Side-chain changes in a minibinder against an Acinetobacter SH3 domain-containing protein

Target sequence: MKFKVIKKYESQYKKPIVVTCGTKIEIGLEDEQWKGWFFCKTHDNRGWIPKQVIDFKSDTEGLIIKDYTAKELDAKKGDLIEKIVELNEWIWGVNQSTLDKGWIPLDVLQKCIEDK

Starting binder, 93 residues: GLFSEEELVEILKRAVASVRSGREEIEVDEEELIRALAQLIANKALLFRVGRRVMEALREEGIDEEITYGEVLFEIHILSHKYPEARRLAARQ

Co-folded model of the target and the binder:
């Protein structure tokens, strides 16, 4: 399924968090706008992690249950993005112009009419 | 009887600054902090507004020029669990 970028998107973080299954994390608050995204800290980094990869042990502690990176996708208006997975109003996708992968919010995308 | 938004920003700015500096003691009166936290627990919209203003203040004053909004909210969340009386007090409101 393909999406057209209708607004330029630039990555918000230069050093995105990367976690592997089994990583212990400290869990902060769910984002006000982006439901399902929690601000978390590891030993050496911090960032937004989707609840789907977290086993919540308490309100402040959890375990990563699936490898995840917060890497975001840079995209120019008019680029085509191939969706791989969709979570919590974001997609993990491939920019067809650059072949780069990352998270990009649905609110800068429009579904292509050639795909459903 | 509740703190104004400006008072909450000042209280939480000092509390977050203390935590971010690695100090064991928070540079805020404990009863004041508990009441401020309770007010924020009870009102999420206020919590988010205060969090943004605390981030801005910490950056502008040079206390933590790189702190992000998410990090401020994280520290407030952790503080609310360090002082469980805040959650109890919030539940009565």

The site on this SH3 domain-containing protein from Acinetobacter combined strand residues (E26 to L29, F39, K41, R46 and W48) with loop residues (Y13, K14, E30 to E32, D59 and T60). The helical binder met it mainly through helices 3 and 4. All structures and outcomes here are model predictions, and none comes from an experiment. Each candidate carried one mutation and was compared with the parent, meaning the best design up to that point.

The first candidate was M55->A, in binder helix 3, where the methionine had no lasting contact with the target. The predicted interaction gained strength over the parent. Alanine made no lasting contact either, so the interface did not explain the gain, though an indirect effect on the binder's helices was possible. A55 was carried forward.

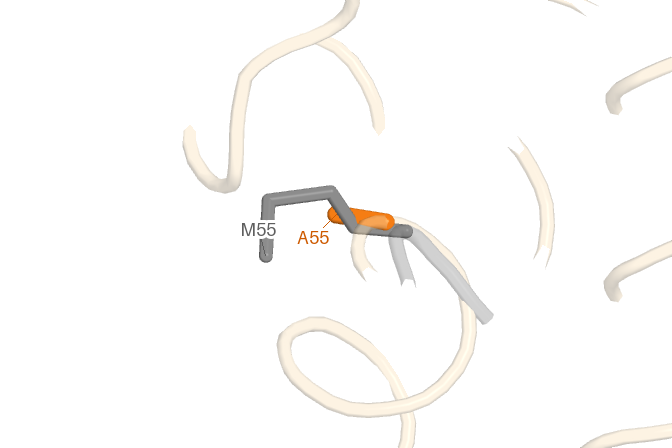
M55->A, with the old side chain in gray, the new one in orange, and no target residue (blue in the close-ups) near enough to be drawn. These views use one predicted model apiece and draw its polar contacts as dashes; the text counts only contacts that most of the models share.

G70->E put a side chain on a helix 4 glycine that had only grazed target F39 and W48. This variant was predicted to bind less avidly than the parent. The glutamate lay against both rings, and binder Y69 and H77 gained hydrogen bonds to target E32 and the I27 backbone, but binder E71 stopped resting against target R46. The added bulk may have nudged the helix out of its preferred seat.

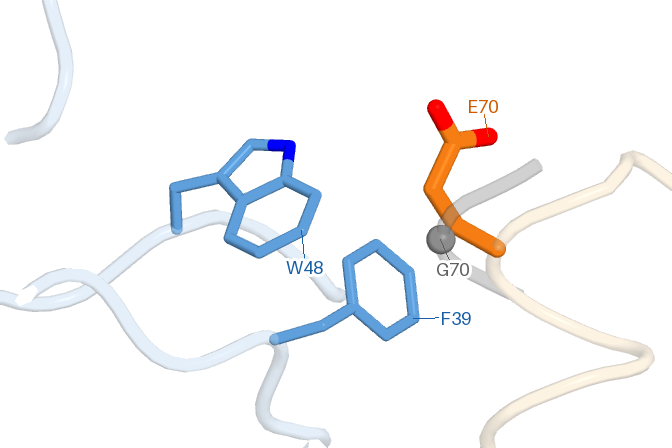
G70->E beside target F39 and W48.

Next door, Y69->D replaced a tyrosine that brushed target D31 and E32. The model put it far behind the parent and could not place the binder reliably. A carboxylate beside these acidic residues would probably be repelled, and the tyrosine may also have supported the binder's own fold.

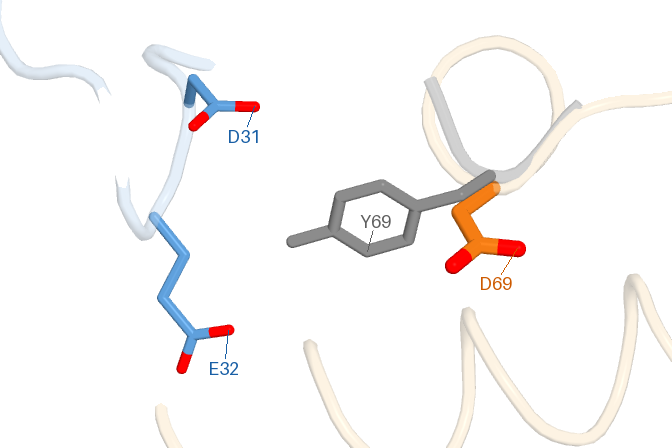
Y69->D near target D31 and E32.

F48->M, in helix 3, exchanged a ring resting against target E32 for a flexible chain. The modelled interaction lost a great deal of strength against the parent, and no dependable bound arrangement emerged. Methionine is also hydrophobic, so the ring's flat, rigid shape was probably what it failed to replace.

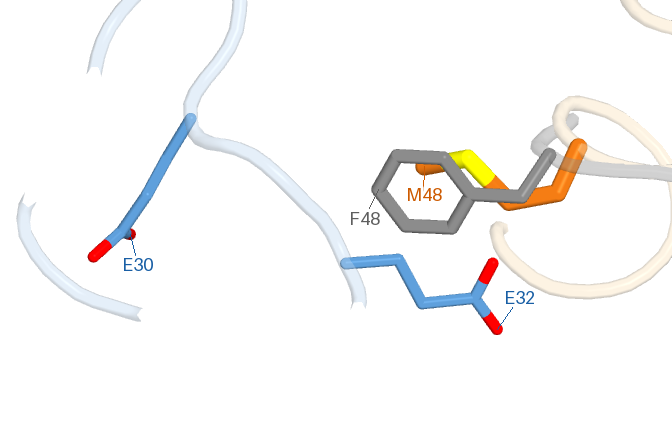
F48->M near target E30 and E32.

G70->Y returned to the glycine skimming target F39 and W48, this time with an aromatic side chain. It was expected to bind less avidly than the parent. The tyrosine did settle against both target rings. Since a charged and an aromatic replacement each added contact and still did worse, I inferred that the helix had little room to spare here.

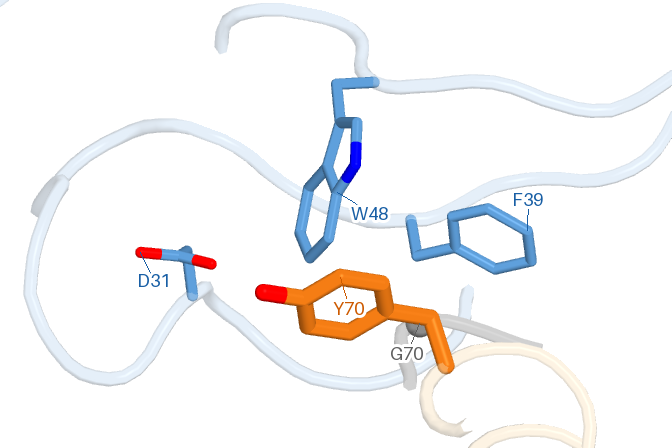
G70->Y with target D31, F39 and W48.

E75->L removed the helix 4 glutamate that formed a salt bridge with target K41. The prediction left it well behind the parent, without a trustworthy position on the target. Leucine may have given up the charge pairing without offering the lysine's ammonium group anything in exchange.

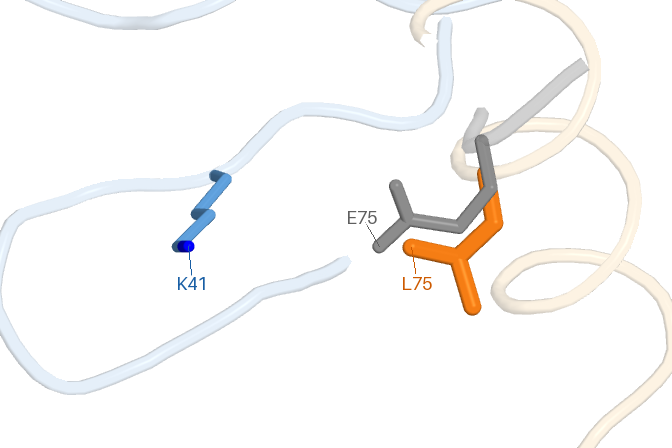
E75->L next to target K41.

E75->K reversed the charge on that same partner of target K41. The computed interaction was much weaker than the parent's, and the binder's placement was again uncertain. Repulsion between the two lysines was the likely cause, on top of the missing salt bridge.

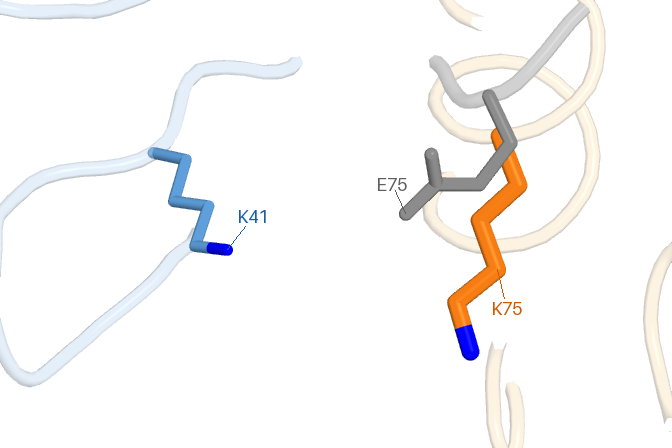
E75->K next to target K41.

R52->A trimmed a helix 3 arginine that was salt-bridged to target E32. The variant was predicted to hold the target less avidly than the parent. Alanine had no persistent contact there, which suggested that a long, positive side chain reaching the acidic loop had been useful.

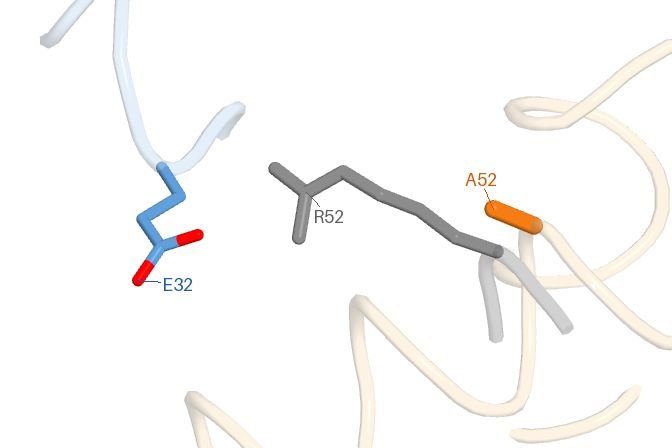
R52->A with target E32.

F48->H put a smaller, polar ring in place of the phenylalanine lying against target E32. It came out far behind the parent in the prediction, with no reliable docking. Taken with the methionine result, this suggested that neither a ring nor hydrophobicity was enough alone, and that phenylalanine's combination of the two suited the position.

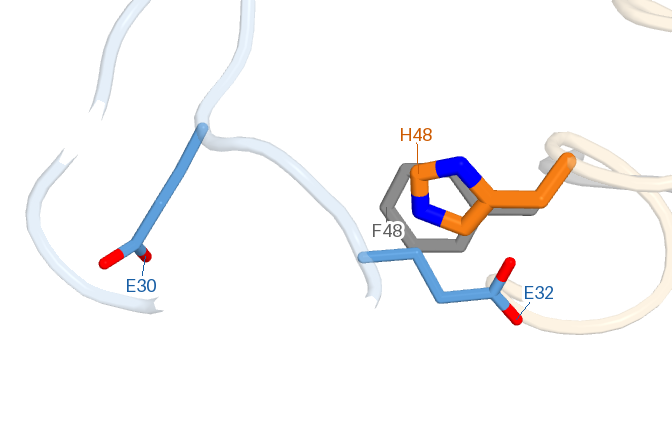
F48->H near target E30 and E32.

E75->D shortened the acid paired with target K41 by one methylene. The predicted interaction kept about the strength of the parent. Aspartate preserved the salt bridge, and binder F48 picked up contact with target D31. The flexible lysine could presumably accommodate either length of acid. With no clear gain, the parent stayed as it was.

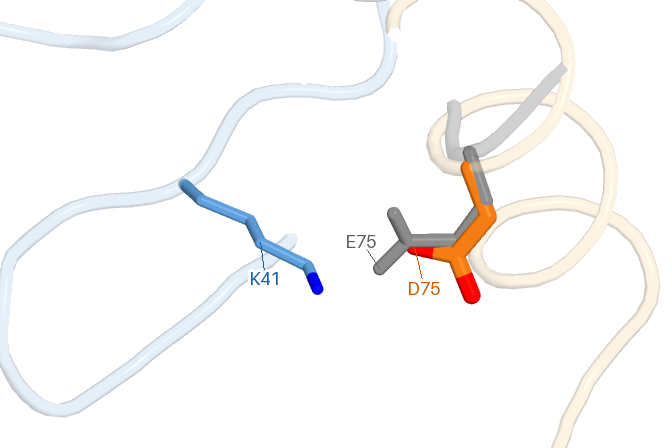
E75->D next to target K41.

L73->F enlarged a helix 4 leucine that sat against target L29 in the parent. This candidate was expected to bind less avidly. Phenylalanine touched the same leucine and found no new partner. The contacts gave no clear reason for the loss, although the ring may have been an awkward fit.

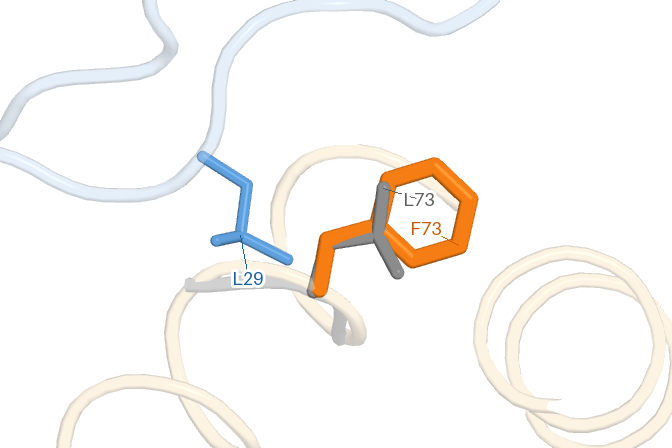
L73->F beside target L29.

E71->R changed a helix 4 glutamate that lay across target F39 and R46 and formed a salt bridge with the latter. The model placed it far behind the parent and could not settle on how it bound. An attraction had probably become a repulsion, with target K41 adding more positive charge nearby.

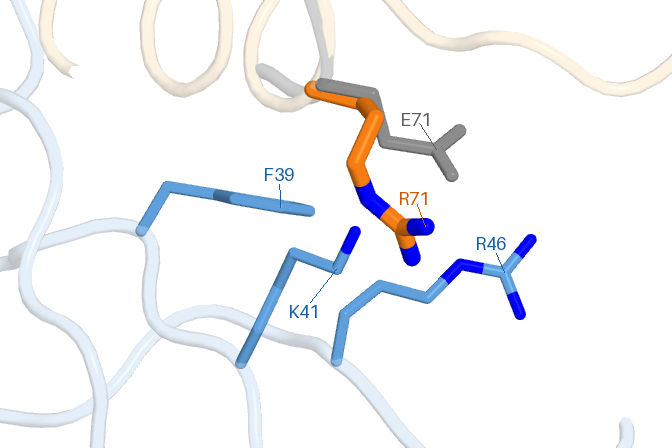
E71->R laid onto the parent's pose, with target F39, K41 and R46.

E75->W swapped the salt-bridge partner of target K41 for a large aromatic side chain. The predicted interaction gained strength over the parent. Tryptophan lay against K41, while binder E71 formed a new salt bridge to that lysine. An indole can cover a lysine's aliphatic stem and attract its charge through a cation-pi interaction. That would explain why tryptophan and the acids suited this position while leucine and lysine did not. W75 joined A55 in the parent.

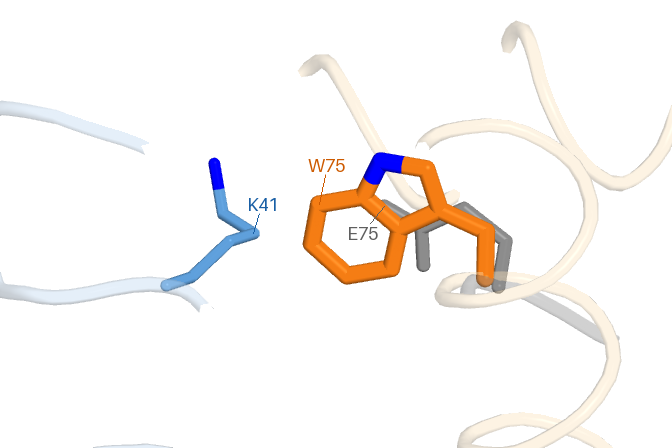
E75->W next to target K41.

F74->L reduced the helix 4 ring that spread over target E26, I27, G28, F39 and K41. It was predicted to bind far less avidly than the parent, and its bound position was unresolved. Because target G28 has no side chain, it leaves a stretch of strand open to a flat ring, which branched leucine probably could not cover as well.

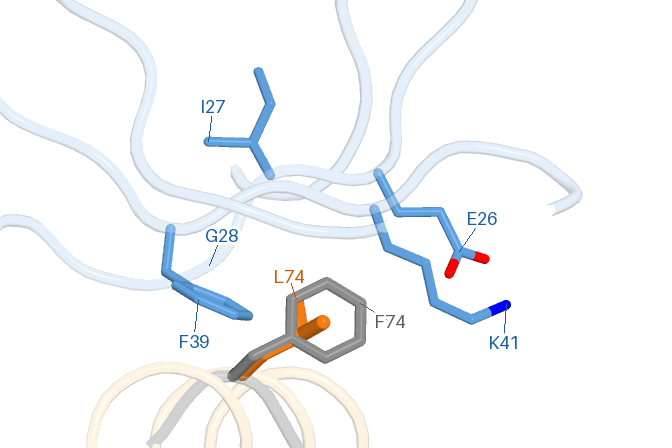
F74->L among target E26, I27, G28, F39 and K41.

F74->R put a positive charge in place of the same ring over the target's E26 to G28 strand. It too fell far behind the parent in the model, with no credible placement. Although target E26 offered a possible partner, arginine would have had to bury its charge near target K41. Both replacements pointed to a need for a broad, nonpolar face.

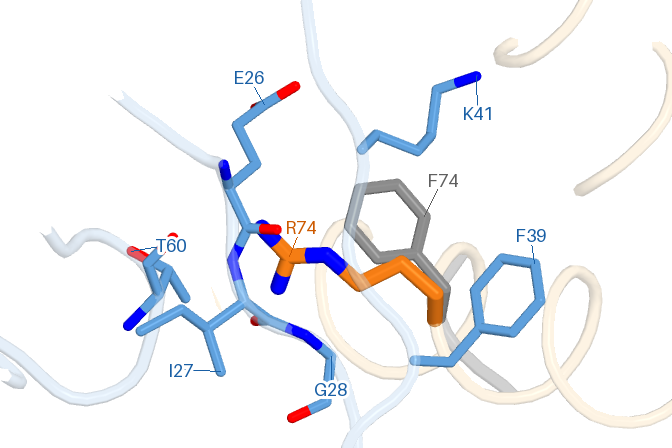
F74->R laid onto the parent's pose, with target E26, I27, G28, F39, K41 and T60.

T68->D altered the binder loop just before helix 4, where threonine had made only glancing contact with target Y13 and F39. The computed interaction was stronger than the parent's. Aspartate hydrogen-bonded to target Y13 and W48 and nestled against them and F39. Its carboxylate suited the tyrosine hydroxyl and indole NH, both good donors, which probably accounted for much of the gain. Elsewhere, binder D64 gained a salt bridge to target R46 and binder F48 reached target D31, although binder F74 lost touch with target F39 and binder R20 came near the like-charged R46. D68 was kept.

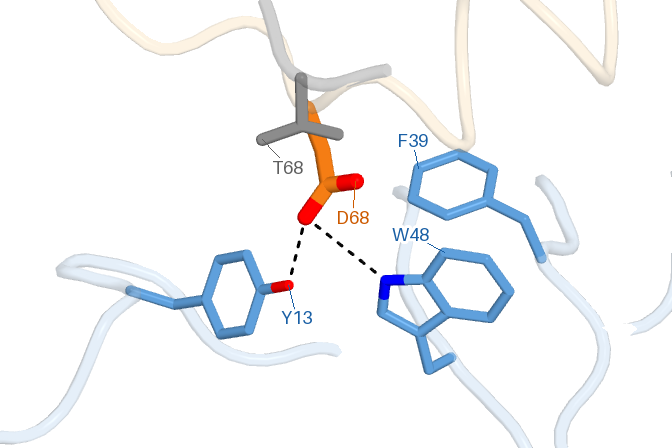
T68->D with target Y13, F39 and W48.

R92->Q removed a charge from binder helix 5, at a position with no sustained target contact. The variant was expected to bind about as well as the parent. Glutamine also stayed clear of the target, which fitted the neutral result, and the mutation was not adopted.

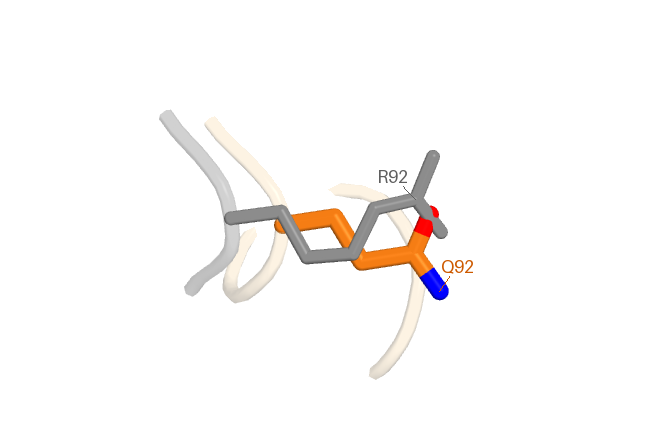
R92->Q, with no target residue close enough to be drawn.

H77->S shrank a helix 4 histidine that rested on target G28 and L29 and hydrogen-bonded to the backbone of target D59. The prediction put it far behind the parent. Serine made no lasting contact. Binder D68 also lost contact with target F39, and binder I78 with target T60, while binder L73 gained contact with target L29 and binder R20 moved away from target R46. Serine was probably too short to cover the strand or reach the backbone, loosening the fit along the helix.

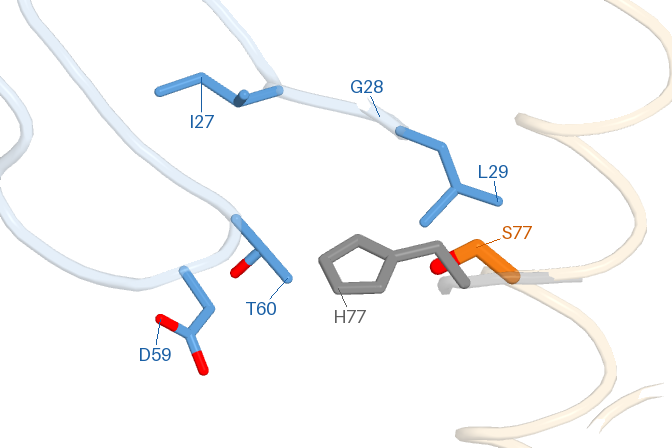
H77->S with target I27, G28, L29, D59 and T60.

The best design overall carried M55->A, T68->D and E75->W. It was predicted to bind far better than the starting design, and the model was confident of its interface.

Final binder: GLFSEEELVEILKRAVASVRSGREEIEVDEEELIRALAQLIANKALLFRVGRRVAEALREEGIDEEIDYGEVLFWIHILSHKYPEARRLAARQ

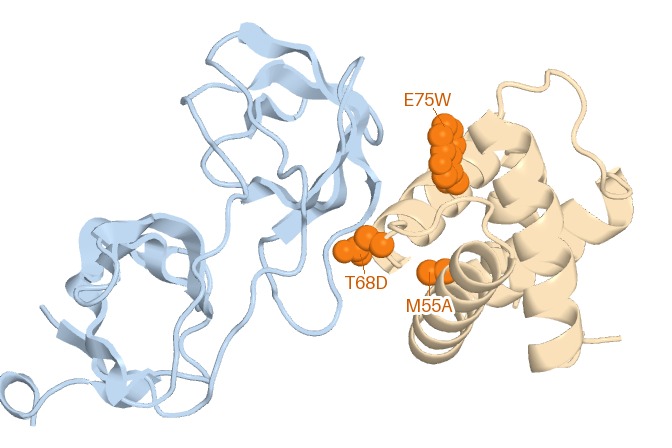
The final complex, with the target in pale blue, the binder in pale orange, and side chains that differ from the start as orange spheres.

For this target, the predictions favored an interface carried by binder helix 4 and the loop before it. They preferred a flat, nonpolar ring at binder 74 over the target's E26 to G28 strand, and histidine at 77 to cover target G28 and L29 and reach the D59 backbone. The target's basic pair, K41 and R46, was best served by an acid at binder 71 with tryptophan at 75, where an acid was the next best choice. Aspartate at binder 68 suited the donors on target Y13 and W48. Around the target's acidic D31 and E32, the preference was for binder F48, R52 and Y69. Alanine at binder 55 was also favored, for reasons the contacts did not reveal.

The final model also had binder D64 and E66 paired with target R46 and K14, and binder I78 and H81 against the target's D59 and T60 loop, but those positions were never varied.

The predictions argued against positive charge at binder 71 or 75, leucine at 75, an acid at 69, and trimming or replacing the rings at 48, 74 and 77. They also disfavored added bulk at 70 and 73, where glycine and leucine did better than the larger residues tried, even when those touched more of the target.